The target was methylated-DNA--[protein]-cysteine S-methyltransferase from Alphaproteobacteria.

Target sequence: MSGKSFNESVYEIVAKIPSGRVATFGQIARMIGRPKMARFVGYASNNQKSWYLPWHRVVFKDGSICSQQFFDQAYKALKAEGVKFTRDKRVKLPDFQWQPESESMPADIRDWPLKF

Starting minibinder: SEIERAKRKAEEVIEVIEELIRRKKGSDRKMLERLLREVEAYRRERNVKKLRNKRGRTIYLLRLAGTSFEDPEEKREARRAIRFLIQ

Modelled complex:
């Protein structure tokens, strides 16, 4: 019987979102096998174990950036990673939503704080 | 000790952030000023669990700032600050 918590499963997925891609809260919930828990994915970001993860790559279903306090920095960071936006500053999801089944997983997740 | 090492790490990070503040304007400067206050709180923290919390948040904000900067030198300085914290 696996002892992995919901939050731990969320953190493992967020850590793997590649630079230049985004994932939605609903997408992450589905990947865990808990498709109705998208709201709880957002709550996982408040845990001390998660603060160094690339949460700026997690967006709402409509592509909007979820960080109100650091919106400008998150927007610029995603642009610097190659993500493109609509005129009203929503991620162009068809082109930039992460497709883990068809994309390579990042190899050195431990070094992600320095990859920028 | 972990607390004493954190104090030395924070002192190095503060110097990096102060230099970046002098070069930045607008929302980048405001973010860095907020980050500086968080590193100062990390430097003073004596509770190990809270210390680790503050360390993680500092790393996240430095990475967000560094990713958002266009200047390669500023990116290198953000990385240097993170290196002090993860070693």

All structures and binding outcomes described here were predicted by computation, and none was measured.

In trial 1, the binder bearing R34K was predicted to engage the target more tightly than the starting design, the first reference. On binder helix 2, arginine had rested against target F70. Lysine kept that contact and added a hydrogen bond to the backbone of target Q69, which may explain the gain, although neighbouring contacts also shifted. R34K was carried forward.

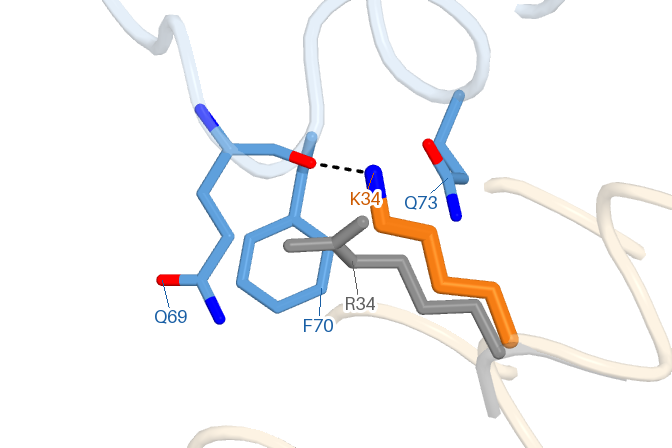
R34K near target Q69, F70 and Q73, with the old binder overlaid on the new pose, the old side chain gray, the new one orange and target residues blue. Dashes in these pictures mark polar contacts in a single prediction; the text counts only contacts that most of the models share.

Trial 2 made R83E, and this variant was expected to bind more weakly than the reference. Both side chains lay against target L114 from binder helix 4. The mutation reversed a charge but kept that contact, so the local packing did not explain the loss.

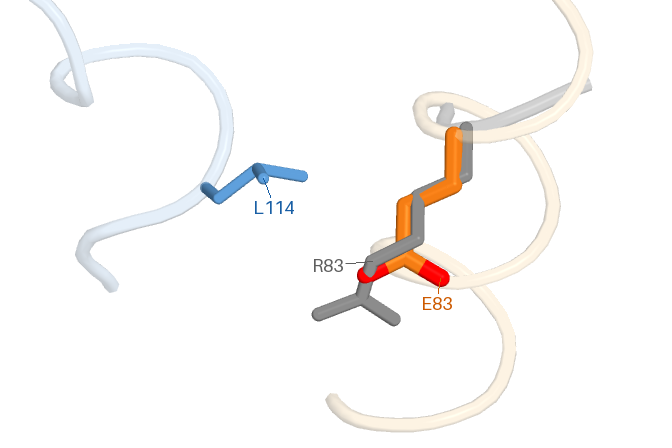
R83E beside target L114.

With T67Y, in trial 3, predicted binding deteriorated sharply versus the reference. Threonine on binder helix 3 had fitted against A77 and E81 of a target helix, whereas the variant could not be placed reliably on the target. The ring was probably too bulky for the gap between the helices.

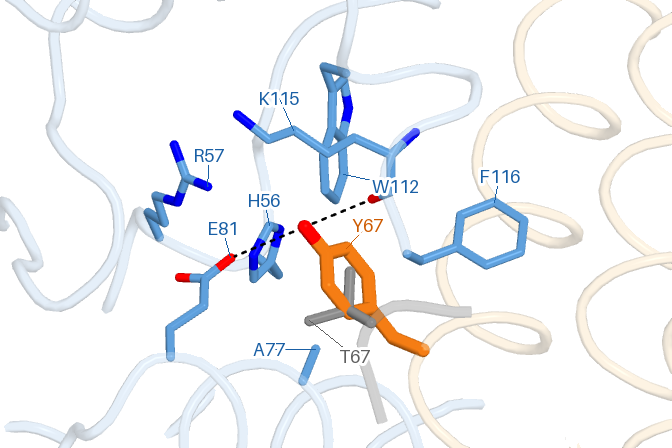
T67Y with target A77, E81, W112 and F116.

In trial 4, the binder bearing Y60K was modelled as engaging the target far less tightly than the reference. The helix 3 tyrosine had packed against target W55 and hydrogen-bonded to the backbone of target H56. Lysine only grazed target S45, W51 and W55, suggesting that a flexible, charged chain could not replace an aromatic ring tipped with a hydroxyl.

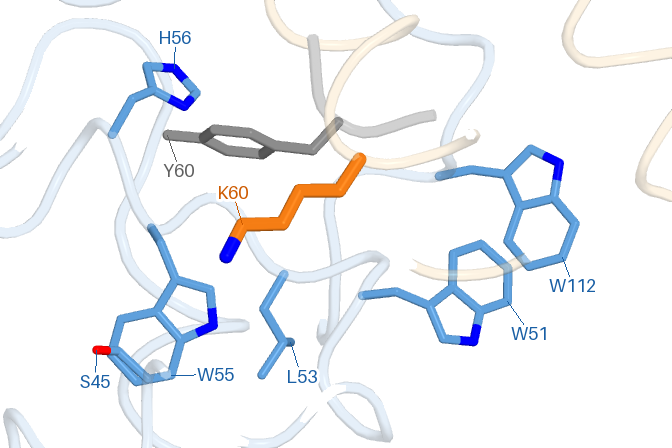
Y60K among target S45, W51, W55 and H56.

The G56W variant of trial 5 was expected to bind more weakly than the reference. Glycine on binder helix 3 had hardly reached target W51, while tryptophan spread over target Q48, K49 and Y52. However, binder I59 lost its contacts with target W51 and P113, so the new ring may have displaced more useful packing.

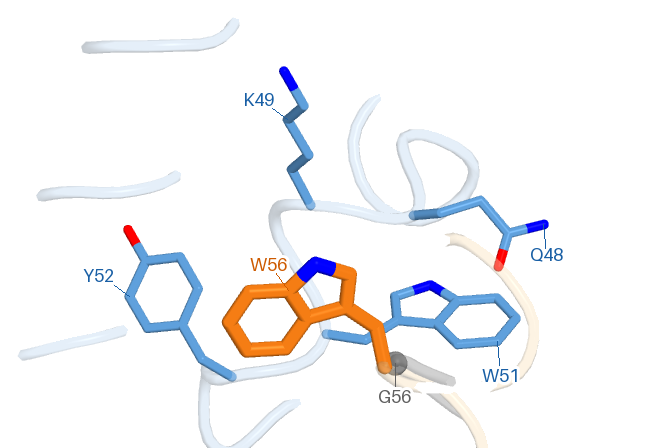
G56W with target Q48, K49, W51 and Y52.

Trial 6 introduced Y60H, and computed binding fell far below that of the reference. No dependable bound arrangement emerged. Histidine is aromatic but shorter and more polar than tyrosine, and probably could not both cover target W55 and reach the backbone of target H56.

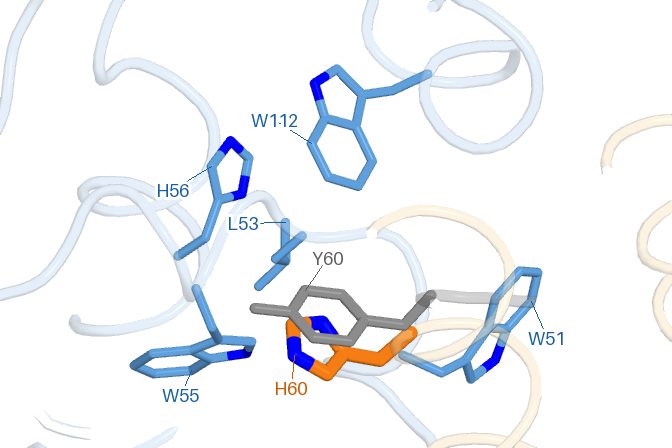
Y60H near target W51, W55 and H56.

In trial 7, the binder carrying L64N was predicted to hold the target much less tightly than the reference. Leucine on helix 3 had nestled among target H56, Q73 and A77, and with asparagine the binder's placement became uncertain. Burying an amide is costly without hydrogen-bond partners, so this site likely called for a nonpolar side chain.

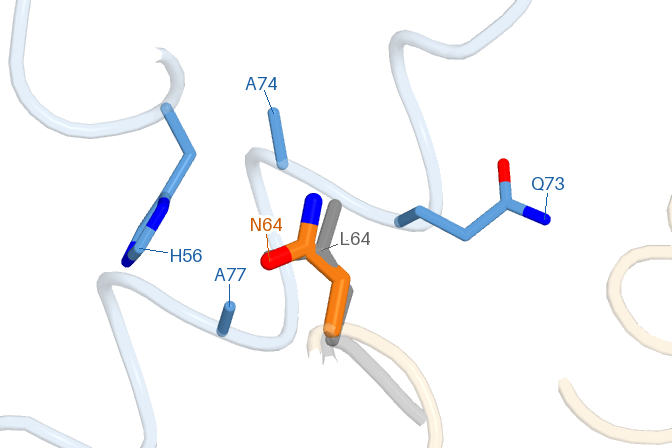
L64N facing target H56, Q73, A74 and A77.

Trial 8 tested R57G, which was expected to bind far more weakly than the reference. The binder's helix 3 arginine had leaned on target F70, and the variant gave no trustworthy complex. Glycine offers no side chain for packing and tends to destabilize helices, either of which could have contributed.

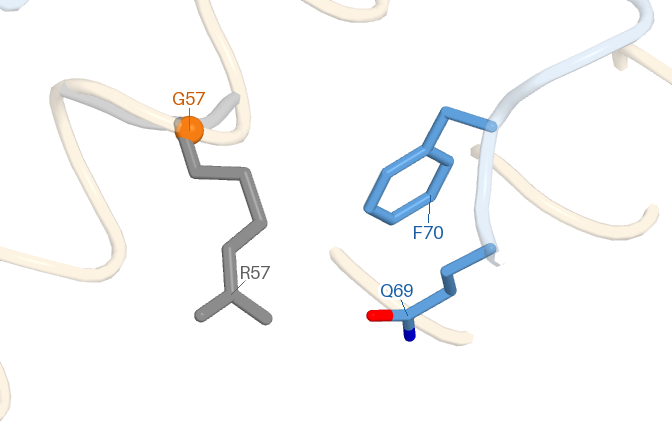
R57G near target Q69 and F70, with the variant overlaid on the earlier design's pose.

With D28S, in trial 9, predicted binding held about steady versus the reference. Aspartate on binder helix 2 had formed a salt bridge with target K76, which serine merely brushed. The bridge apparently contributed little, as is common for charge pairs that compete with water. The reference kept D28.

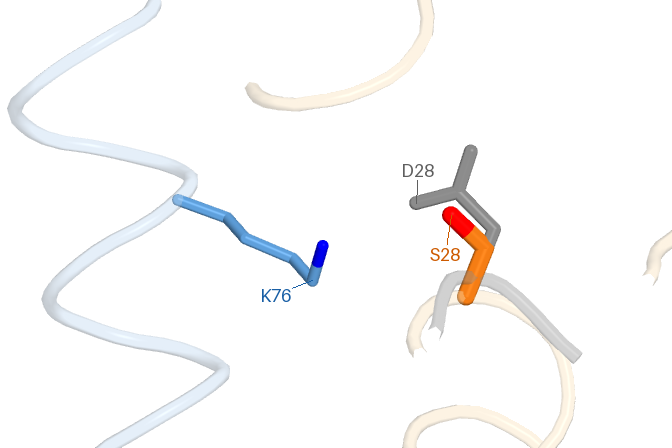
D28S beside target K76.

In trial 10, the binder bearing R63I was computed to engage the target less tightly than the reference. Despite lying near the like charge of target R57, the helix 3 arginine had hydrogen-bonded to the target backbone at W112 and K115 and packed against target W112, P113 and F116. Isoleucine retained only the packing with W112 and P113. Relieving the repulsion seemingly did not repay the lost reach.

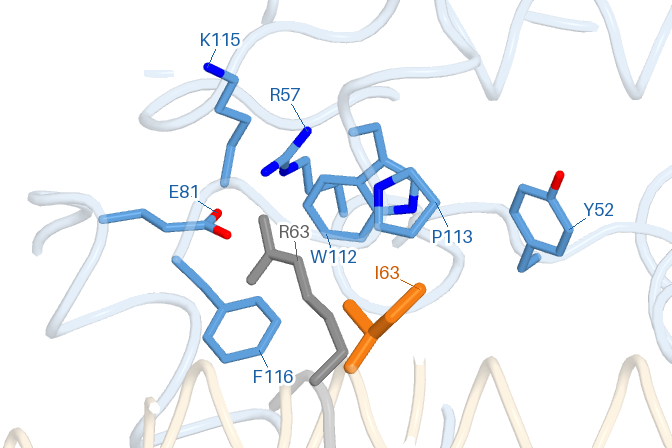
R63I with target R57, W112, P113, K115 and F116.

The R57K variant of trial 11 was expected to bind more tightly than the reference. Lysine lay against target F70 just as arginine had, so the contacts left the gain unexplained. Together with the glycine result, this suggested that a long side chain was useful here. R57K joined R34K in the reference.

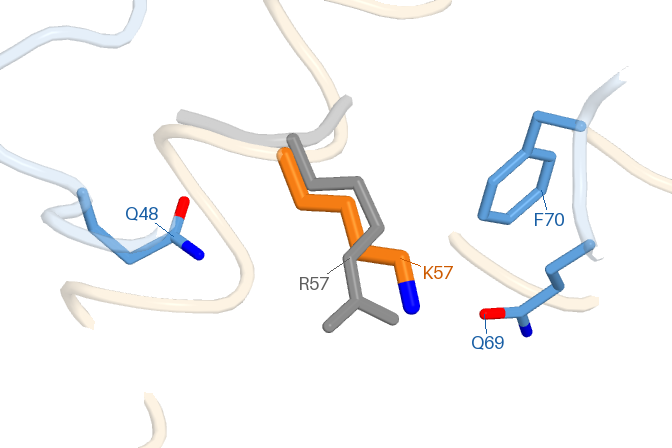
R57K near target Q48, Q69 and F70.

Trial 12 made L64S, and modelled binding dropped steeply versus the reference. Leucine had contacted target H56, Q73 and A77, but the serine variant found no convincing position on the target. As with asparagine, the likely cause was a polar group taking the place of hydrophobic packing.

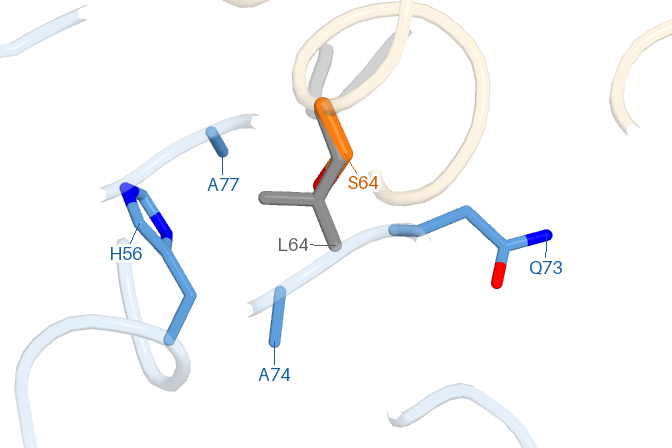
L64S facing target H56, Q73, A74 and A77.

In trial 13, the binder with G56S was predicted to engage the target far less tightly than the reference. Serine pressed against target W51, which glycine had only skimmed, and that contact did not account for so large a loss. Both a small and a large replacement had now fared worse than glycine, so bulk alone seemed an unlikely explanation.

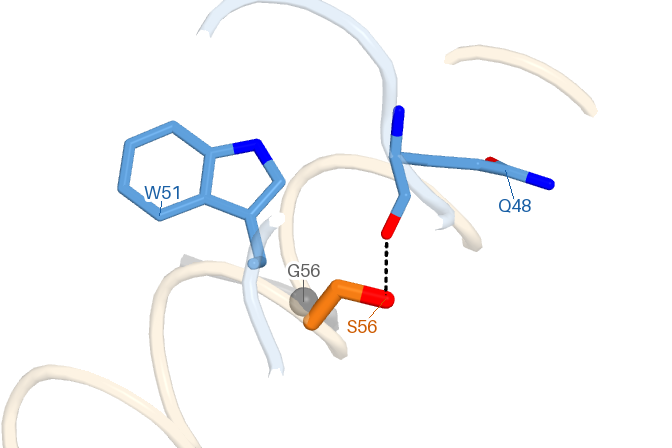
G56S beside target Q48 and W51.

Trial 14 combined R63F, T67I and S68V on binder helix 3, and the variant was expected to bind more tightly than the reference. Phenylalanine gave up arginine's hydrogen bonds and its charge repulsion, kept the packing with target W112, P113 and F116, and added target P54 and H56. Isoleucine met target A77 and E81 as threonine had, while valine kept serine's contact with target K76 and also reached A77. A more hydrophobic helix face may have helped, but this trial alone could not credit any one mutation. All three were carried forward.

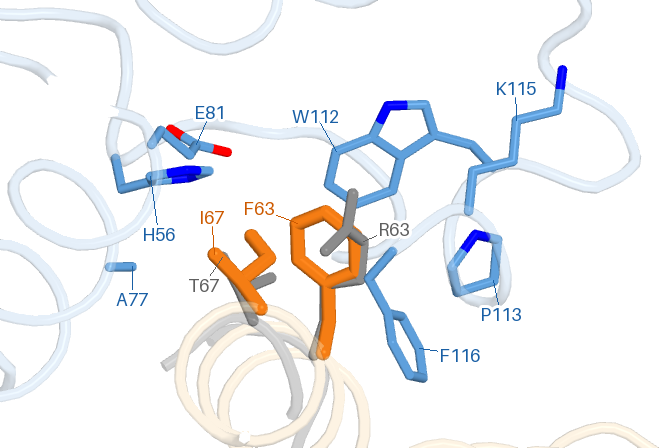
R63F and T67I with target H56, A77, E81, W112, P113 and F116.

With I67F, in trial 15, predicted binding deteriorated greatly versus the reference. Isoleucine had touched target A77 and E81, whereas phenylalanine met target A77, A80 and F116. Meanwhile, binder S27, D28 and M31 all lost their hold on target K76. As with tyrosine, a ring was probably too large here, and it may have levered helix 2 away.

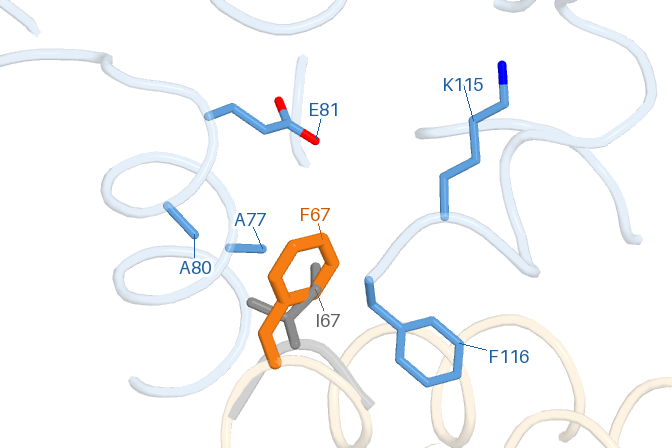
I67F near target A77, A80, E81 and F116, with the old binder overlaid on the new pose.

In trial 16, the binder bearing F63R was predicted to engage the target about as tightly as the reference. Arginine lost the packing with target P54 and H56 and again sat near target R57, but regained its hydrogen bonds to the target backbone at W112 and K115. The two sets of contacts seemed roughly equivalent, which pointed to T67I, S68V or both as the source of the gain in trial 14. The reference kept F63.

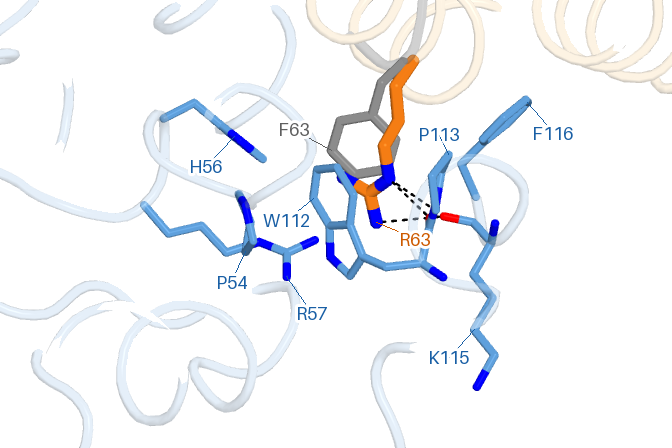
F63R among target P54, H56, R57, W112 and K115.

The best design came from trial 14. It carried R34K, R57K, R63F, T67I and S68V, and was predicted to bind far more tightly than the start.

Final sequence: SEIERAKRKAEEVIEVIEELIRRKKGSDRKMLEKLLREVEAYRRERNVKKLRNKRGKTIYLLFLAGIVFEDPEEKREARRAIRFLIQ

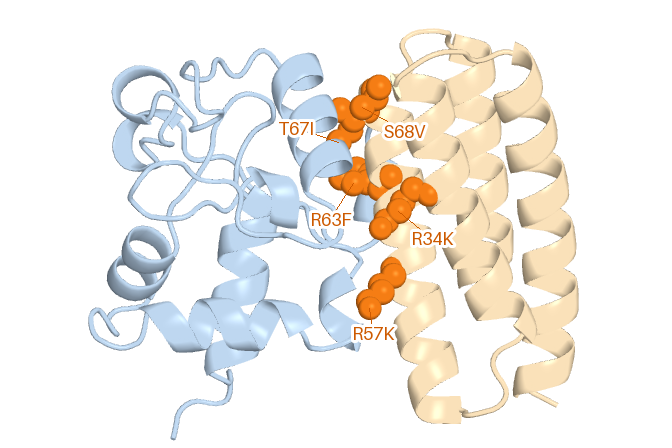
The whole final complex, with the target pale blue, the binder pale orange and side chains that differ from the start as orange spheres.

Overall, the predictions favored an interface carried by binder helix 3, with tyrosine at 60 against target W55 and the H56 backbone, and leucine at 64 among target H56, Q73 and A77. Binder position 63 accepted phenylalanine or arginine, both of which reached target F116. Compact hydrophobic residues at 67 and 68, isoleucine and valine taken together, suited the surface around target A77. Lysine was preferred to arginine at binder positions 34 and 57, beside target F70, and glycine did best at 56. Helix 4 covered target P113, L114 and F116, while the salt bridge from binder D28 appeared dispensable. On the binder, the predictions disfavored aromatic rings at 67, small polar residues at 64, lysine or histidine at 60, glycine at 57, serine or tryptophan at 56, isoleucine at 63 and glutamate at 83.